# Editing a nanobody against bacterial FlgN

Target, FlgN: MEASTLLDAHVQAKRIYNLLNEVMDVSRQMAEAMDRNDQVAIQMLVSMREEPIHKLRQARRVLKEQREALEPETARRLTQLLNGEEAETEAEAPLAAQVGANRRLLAQILELDQVLNRKMTREKSVYK

Starting nanobody: QVQLVESGGGLVQAGGSLRLSCAVSGRTSLIEVMGWFRQAPGKEREFVAGIDLDDGSTYVADSAKGRFTISRDNAKNSVYLQMDSLKPEDTALYYCAASPLGWDPGDTNERNYAYWGQGTQVTVSS

A model of the two together, with the target as the first chain:
């Protein structure tokens, strides 16, 4: 796989990492607002979280366009790396490492989202 | 918050058809790929088909290619598996699964799917 292909994917993978950190930061603030029962802050933070999620979809679309421009075998290999497959070459290692960090951060976000969901569901269903 | 509920399973004779549905509820903003997996008695769970919710692209496992079709209805927040020319070997518990920020509708690795339904039974008699 050409070095420019791996570099372009890595740029987007790093952007995704930074956006996942934004989602995490807003999600932690949502948890704090729920703990202090601040309904105005909760509504504002829910809205604020949508912007980094929208940007995550844009970064994903850029990667999809990159893959569509590649030969089938190269596209398959890039997809394997983006799905968390281990690097097979030194050139692949920086992208594989970034994807690994992204996937670990995503797992943390999903765990926190489950906590947020339980807090919101508990509040809504208390009187039902 | 994200819940997946499968329906449409049942008993059908070989050569028949079934349509499975997966209703998605809750906050779905991170879900980009959905798939169907199945588990036959005594076997490991295996990938059947996947769909990219953004552009509608699909992938179907070789064992089901030409017989099964995955589709979506964004208005109903639902994903479907149309199963034609059913064989006794298709007998299994069928699960709907979702992959947040998924990259590939052909991702067969179940560890990449964070949300799972309870499954719906499909039984194909000879």
């Amino acid at each position: 796989m050409e070095a420019s292909t791996l570099l372009d994917a890595h740029v987007q993978a790093k952007r995704i990492y930074n956006l996942l950190n934004e989602v995490m930061d807003v999600s932690r603030q949502m948890a704090e607002a729920m703990d202090r029962n601040d309904q105005v802050a909760i509504q504002m933070l829910v809205s604020m979280r949508e912007e980094p999620i929208h940007k995550l979809r844009q970064a994903r679309r850029v990667l999809k366009e990159q893959r569509e421009a590649l030969e089938p075998e190269t596209a398959r290999r890039l997809t394997q790396l983006l799905n968390g497959e281990e690097a097979e070459t030194e050139a692949e290692a920086p992208l594989a490492a970034q994807v690994g960090a992204n996937r670990r951060l995503l797992a943390q976000i999903l765990e926190l989202d489950q906590v947020l969901n339980r807090k919101m569901t508990r509040e809504k269903s208390v009187y039902k | 918050q994200v819940q997946l509920v499968e329906s449409g399973g049942g008993l059908v004779q070989a050569g028949g058809s079934l349509r499975l549905s997966c209703a998605v509820s809750g906050r779905t903003s991170l879900i980009e790929v959905m798939g169907w997996f199945r588990q036959a008695p005594g076997k490991e769970r295996e990938f059947v088909a996947g769909i990219d919710l953004d552009d509608g692209s699909t992938y179907v496992a070789d064992s089901a290619k030409g017989r099964f079709t995955i589709s979506r209805d964004n208005a109903k927040n639902s994903v479907y598996l149309q199963m034609d020319s059913l064989k006794p070997e298709d007998t299994a518990l069928y699960y709907c699964a979702a992959s947040p920020l998924g990259w590939d509708p052909g991702d067969t690795n179940e560890r990449n799917y964070a949300y799972w339904g309870q499954g719906t039974q499909v039984t194909v008699s000879s």

The site lay across FlgN's helices. Target Arg57, Arg60, Arg61 and Lys64 formed a basic strip that paired with the binder's Glu32 in CDR1 and Asp52, Asp54 and Asp55 in CDR2. Alongside it, CDR3 covered nonpolar surface: binder Pro100 and Leu101 met target Leu110 and Leu106, while binder Trp103 nestled among target Ile16, Arg60, Leu63 and Leu82.

All structures and binding effects here, however believable, were computed rather than measured. Edits always refer to the binder, and numbering is sequential along each chain rather than following an antibody scheme.

## Pro100Trp/Ala114Asp

Pro100Trp/Ala114Asp ranked higher than the starting design and was carried forward. In CDR3, proline had reached only target Leu110, whereas tryptophan also covered Leu106. Binder Asp114 made no lasting contact, so the added hydrophobic packing seemed the likelier cause, although neither edit was tested alone.

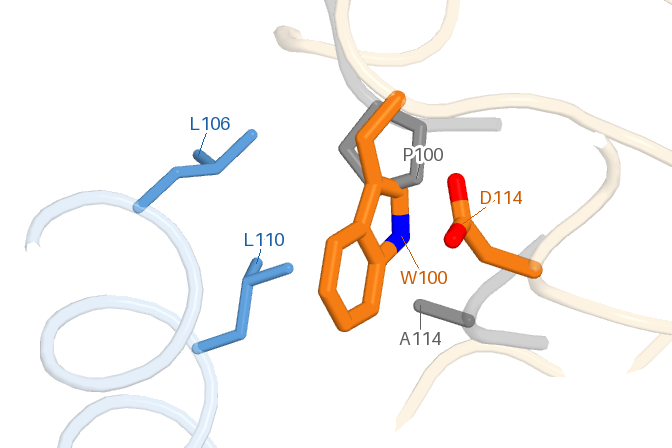
Pro100Trp/Ala114Asp beside target Leu106 and Leu110, with old side chains gray, new ones orange and target residues blue. Throughout, dashed lines are the polar contacts of just the one model drawn; the text goes by what most predictions agree on, which may be fewer bonds.

## Trp100Val/Asp104Asn

With Trp100Val/Asp104Asn, predicted binding improved again, and both CDR3 edits were kept. Valine reached the same two target leucines, suggesting that a large ring was unnecessary. Binder position 104 lost its charge but still only grazed target Thr79, and binder Arg27 gained a backbone hydrogen bond to target Asn117.

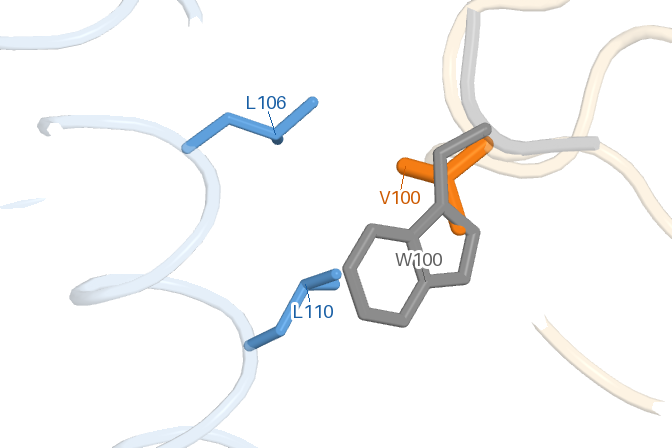
Trp100Val beside target Leu106 and Leu110.

## Asp52Thr/Gly102Leu

Asp52Thr/Gly102Leu ranked far lower than the best design so far, with no reliable placement on FlgN. Binder Asp52 had formed salt bridges with target Arg60 and Lys64, while Gly102 in CDR3 had hydrogen-bonded through its backbone to that arginine. Lost charge pairing or crowding by leucine could have been responsible.

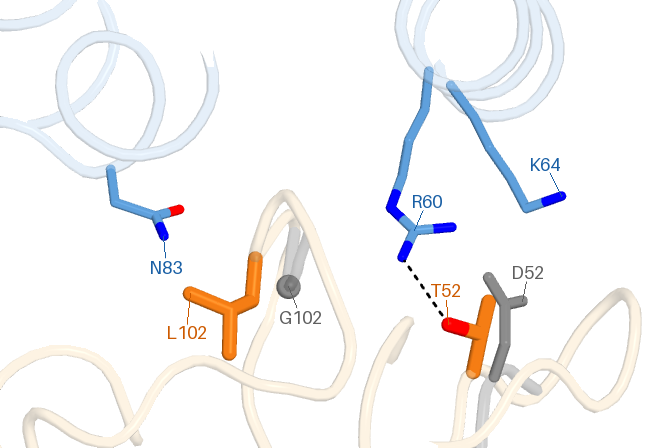
Asp52Thr/Gly102Leu with target Arg60, Lys64 and Asn83.

## Asp52Ala/Gly102Ser/Trp103Gly/Asp107Leu

Predicted binding was greatly reduced by Asp52Ala/Gly102Ser/Trp103Gly/Asp107Leu, and the complex became uncertain. Besides altering the same two partners of target Arg60, this design removed the indole that had rested against target Ile16, Leu63 and Leu82. Binder Asp107 had only brushed target Asn83.

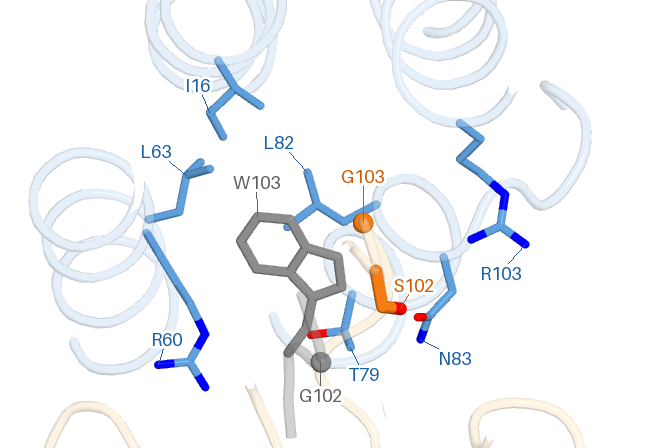
Trp103Gly and Gly102Ser laid onto the earlier pose, with target Ile16, Arg60, Leu63 and Leu82.

## Arg27Gly/Ile31Asp

The CDR1 pair Arg27Gly/Ile31Asp ranked much lower. Arginine had sat near the like charge of target Arg49, but it had also leaned on target Asp113 and made a backbone hydrogen bond to Asn117. Glycine kept neither contact. Binder position 31 had no stable target contact before or after, so any effect there was probably indirect.

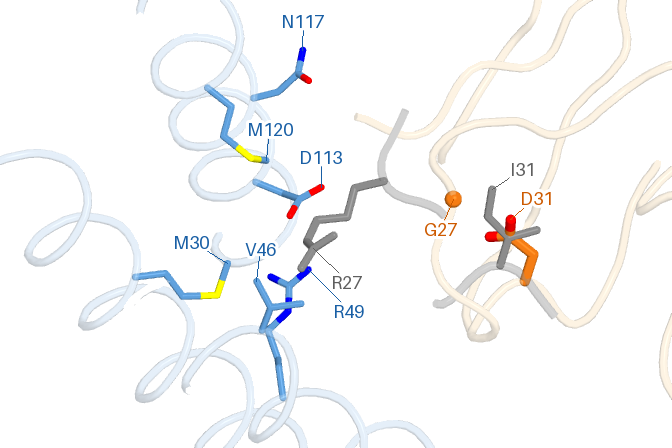
Arg27Gly/Ile31Asp with target Arg49, Asp113 and Asn117.

## Asp52Lys/Gly102Tyr

Asp52Lys/Gly102Tyr sharply reduced predicted binding and gave no dependable pose. Lysine put a positive charge where aspartate had paired with target Arg60 and Lys64, and tyrosine added bulk where the binder's backbone had approached that arginine. Repulsion and crowding were both plausible.

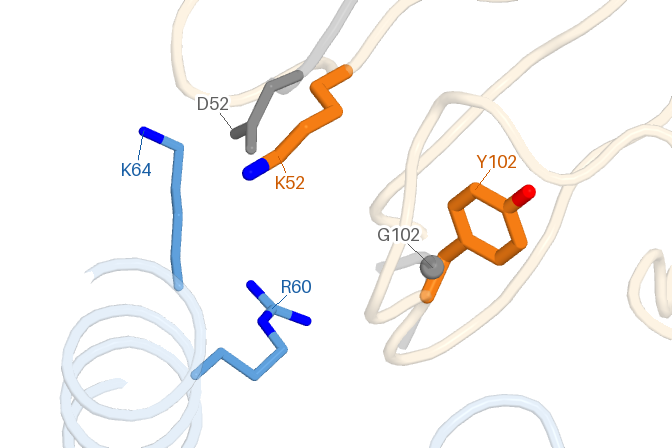
Asp52Lys/Gly102Tyr beside target Arg60 and Lys64.

## Gly26Ser/Leu30Met

Gly26Ser/Leu30Met left predicted binding essentially unchanged and was not kept. In CDR1, methionine settled against target Ile53 and Leu106, which leucine had only skimmed, while serine found no regular partner. Hydrogen bonds to target Asn117 and Lys64 disappeared elsewhere, perhaps offsetting the closer packing.

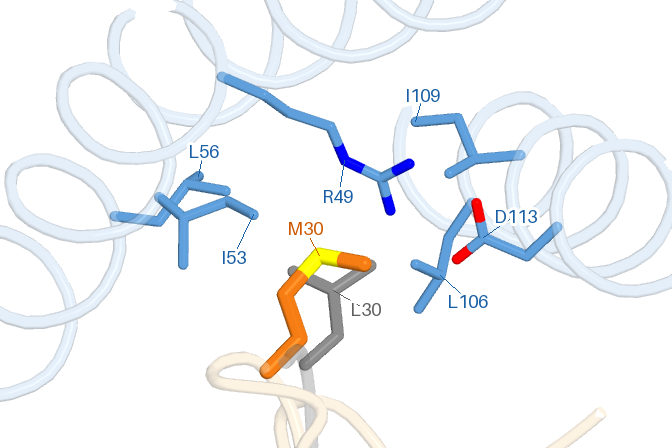
Leu30Met with target Ile53, Leu56, Leu106 and Ile109.

## Ser29His/Asp54Val

Ser29His/Asp54Val ranked far lower and could not be placed with confidence. The small CDR1 serine had lain against target Ile53, where histidine may have fitted poorly. In CDR2, valine could not replace aspartate's salt bridge to target Arg61.

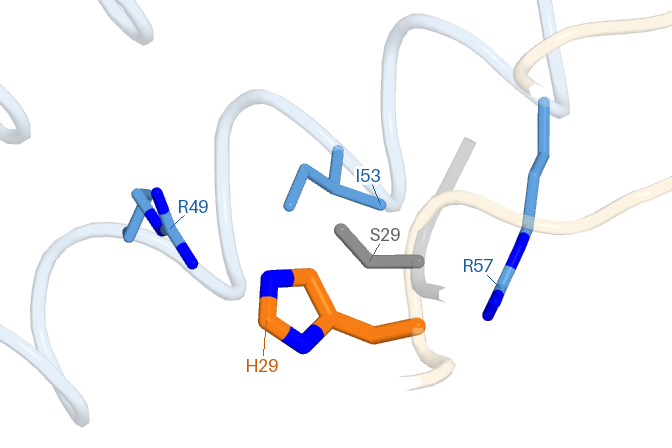
Ser29His with target Arg49, Ile53 and Arg57.

## Leu30Val/Glu32Arg

A large reduction in predicted binding followed Leu30Val/Glu32Arg, with no convincing complex. Binder Leu30 had made only glancing contacts, but binder Glu32 had paired with target Arg57 and Arg60. Reversing the charge beside two arginines was therefore the stronger suspect.

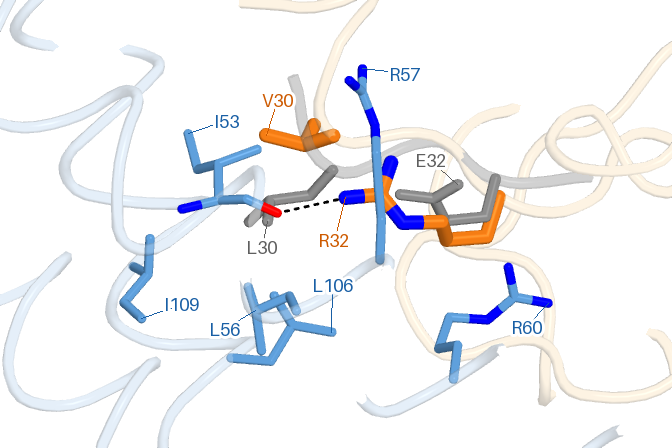
Leu30Val/Glu32Arg with target Ile53, Arg57 and Arg60.

## Glu32His/Asp52Gln

Glu32His/Asp52Gln also ranked much lower. Histidine still lay against target Arg60 and glutamine grazed target Arg67, but the salt bridges from both positions were gone. The pose shifted, and binder Asp55 lost its bridge to target Lys64. Polarity alone apparently could not stand in for negative charge.

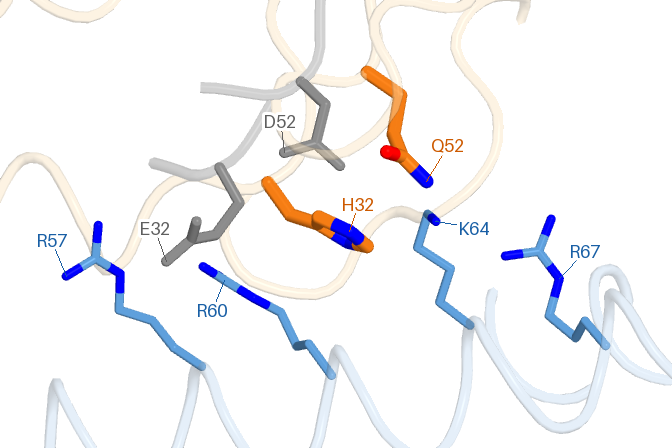
Glu32His/Asp52Gln with target Arg57, Arg60, Lys64 and Arg67.

## Arg27Lys/Glu32Asp/Met34Val/Asp107Asn

Arg27Lys/Glu32Asp/Met34Val/Asp107Asn ranked higher and became the best design so far. In CDR3, Asn107 hydrogen-bonded to target Asn83, which aspartate had scarcely reached, and binder Trp103 now touched that residue too. In CDR1, the shorter Asp32 kept its bridge to target Arg60 but lost Arg57.

Binder Lys27 remained near target Arg49 without arginine's other contacts, and binder position 34 stayed off the interface. The new contacts at target Asn83 may have outweighed the losses, but no single edit could be credited.

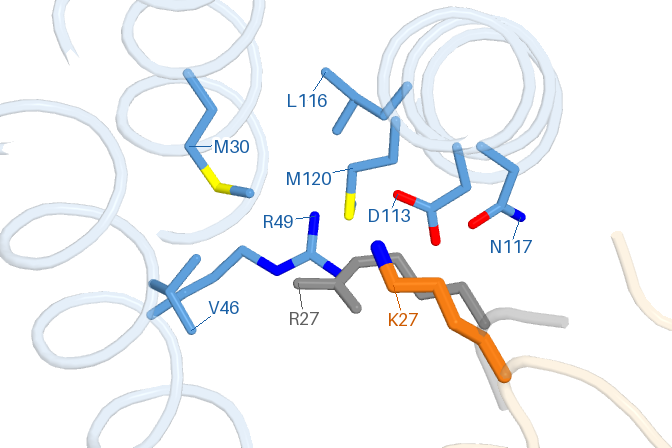
Arg27Lys with target Arg49, Asp113 and Asn117.

## Ser29Asp/Asp55Tyr/Gly102Val/Asn104Trp

Against that design, Ser29Asp/Asp55Tyr/Gly102Val/Asn104Trp ranked far lower, and its pose was unresolved. The replaced residues had supplied backbone hydrogen bonds to target Arg57 and Arg60, a salt bridge to Lys64, and contacts with Thr79 and Asn83. Too much changed at once to isolate a cause.

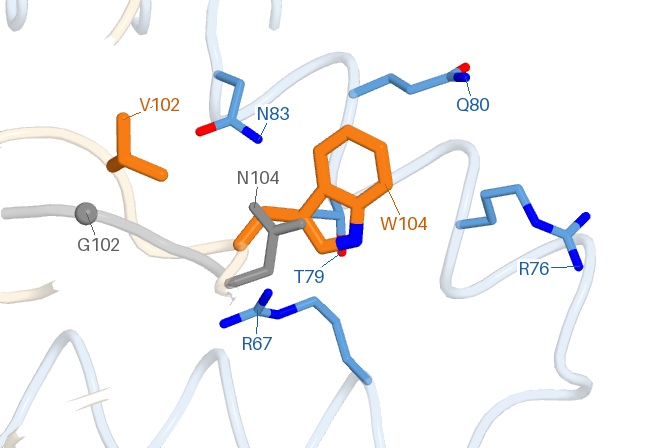
Asn104Trp and Gly102Val laid onto the earlier pose, with target Arg67, Thr79 and Asn83.

## Lys27Tyr/Asp114Lys

Predicted binding was strongly reduced with Lys27Tyr/Asp114Lys. Tyrosine removed a positive charge near target Arg49 and rested on Asn117, while the new CDR3 lysine touched target Leu110 just as aspartate had. These contacts did not explain the drop.

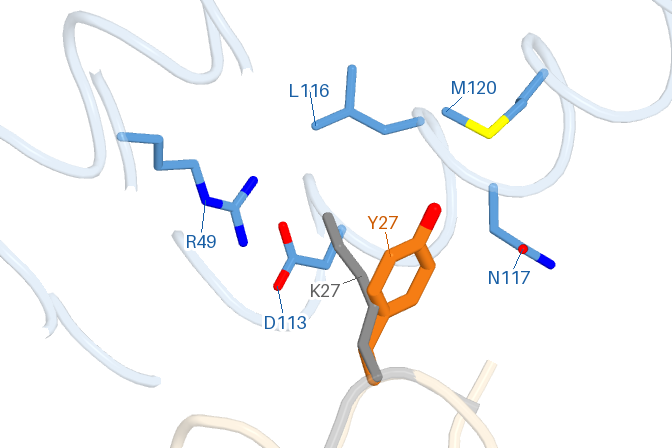
Lys27Tyr with target Arg49, Asp113 and Asn117.

## Asp55Phe/Trp103Gln

Asp55Phe/Trp103Gln ranked far lower, without a trustworthy bound arrangement. Phenylalanine removed a charge partner for target Lys64. Glutamine was probably a poor substitute for an indole that had both covered target Ile16, Leu63 and Leu82 and hydrogen-bonded to the Leu82 backbone.

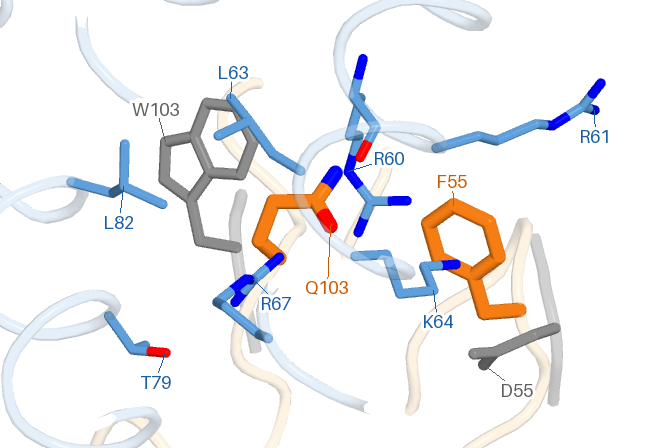
Asp55Phe/Trp103Gln laid onto the earlier pose, with target Arg60, Leu63, Lys64 and Leu82.

## Thr28Glu/Gly102Tyr/Asn107Asp/Tyr115Gly

Thr28Glu/Gly102Tyr/Asn107Asp/Tyr115Gly greatly reduced predicted binding. In a shifted pose, binder Tyr102 lacked glycine's backbone hydrogen bond to target Arg60, and binder Trp103 came off that arginine, consistent with added bulk displacing the loop. Binder Asp107 retained the hydrogen bond to target Asn83, while the new glutamate and glycine had no persistent contacts.

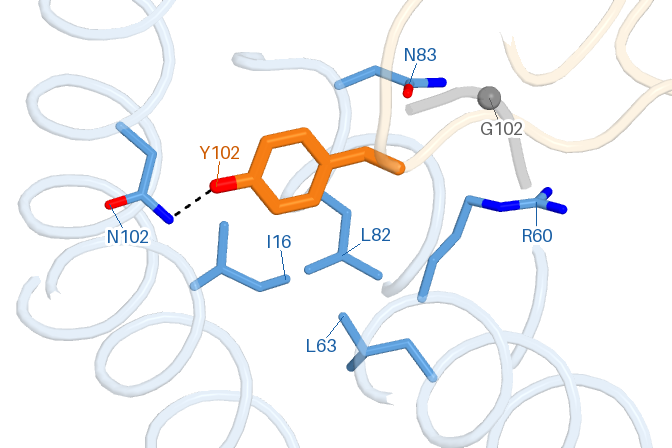
Gly102Tyr with target Ile16, Arg60, Leu63 and Leu82, the old binder laid onto the new pose.

## Ser29Asp/Asp32Gln/Asp54Gly/Leu101Pro

The design with Ser29Asp/Asp32Gln/Asp54Gly/Leu101Pro ranked much lower and had no clear pose. It removed acids that had paired with target Arg60, Arg61 and Lys64, and a new acid at binder position 29 did not rescue it. Proline may also have distorted CDR3 where leucine had met target Leu106.

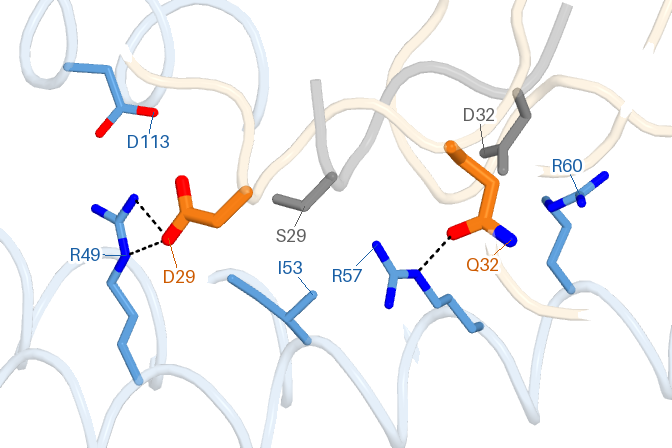
Ser29Asp and Asp32Gln with target Ile53, Arg57 and Arg60.

## Ser29Ile/Leu101Phe

Predicted binding was about the same with Ser29Ile/Leu101Phe, which was not carried forward. Isoleucine traded a backbone hydrogen bond to target Arg57 for contact with Ile53. Phenylalanine lay against target Ile16, Leu56 and Arg60 instead of Leu106. Together, these larger hydrophobic residues seemed tolerated without net benefit.

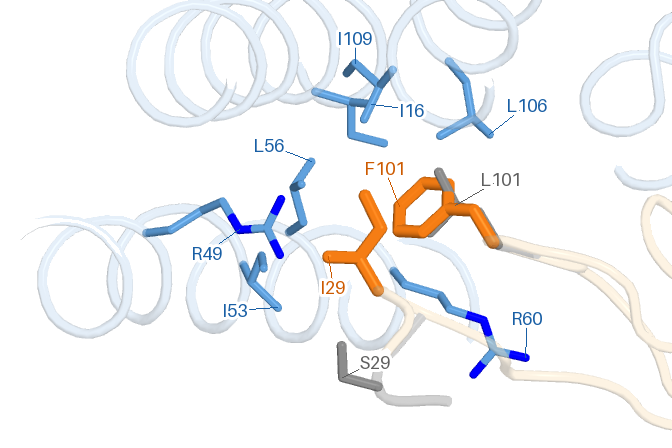
Ser29Ile/Leu101Phe with target Ile16, Ile53, Leu56, Arg60 and Leu106.

## Leu30Gln/Leu101Glu

Leu30Gln/Leu101Glu ranked lower. The leucines' contacts with target Ile53 and Leu106 vanished, and the binder adopted a different pose, with glutamate against target Arg57 and salt-bridged to Arg61. The new charge pair apparently did not repay the lost hydrophobic packing.

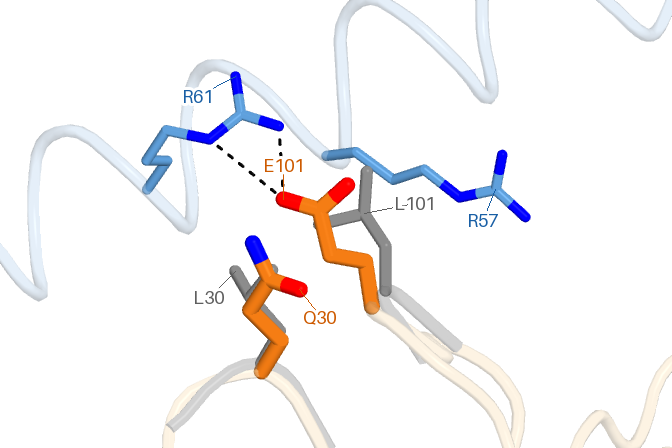
Leu30Gln/Leu101Glu with target Arg57 and Arg61, the old binder laid onto the new pose.

## The overall best design

The best design carried Arg27Lys/Glu32Asp/Met34Val/Pro100Val/Asp104Asn/Asp107Asn/Ala114Asp. It ranked far higher than the start, and its interface was confidently predicted.

Its sequence: QVQLVESGGGLVQAGGSLRLSCAVSGKTSLIDVVGWFRQAPGKEREFVAGIDLDDGSTYVADSAKGRFTISRDNAKNSVYLQMDSLKPEDTALYYCAASVLGWNPGNTNERNYDYWGQGTQVTVSS

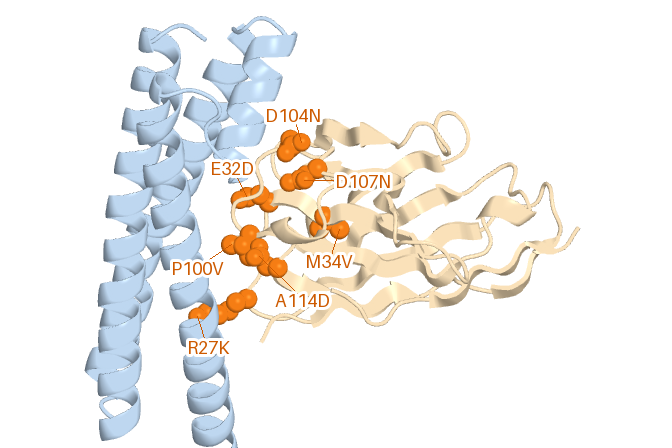
The final complex, with FlgN pale blue, the binder pale orange and side chains that differ from the start as orange spheres.

## What FlgN wants from a binder

The predictions favored acids at binder positions 32, 52, 54 and 55, facing target Arg60, Arg61 and Lys64. In CDR3, they favored Gly102, whose backbone met target Arg60, followed by Trp103 against target Ile16, Leu63 and Leu82.

Hydrophobic side chains at binder positions 30, 100 and 101 suited target Ile53, Leu106 and Leu110, with valine sufficient at 100. Asparagines at binder positions 104 and 107 offered hydrogen bonds to target Asn83, and the best designs kept arginine or lysine at binder position 27.

Because edits came in groups, these preferences remained inferences. The changes to avoid, on these predictions, were neutralizing or reversing the binder's acidic cluster, enlarging Gly102, replacing Trp103, and making Leu30 and Leu101 polar.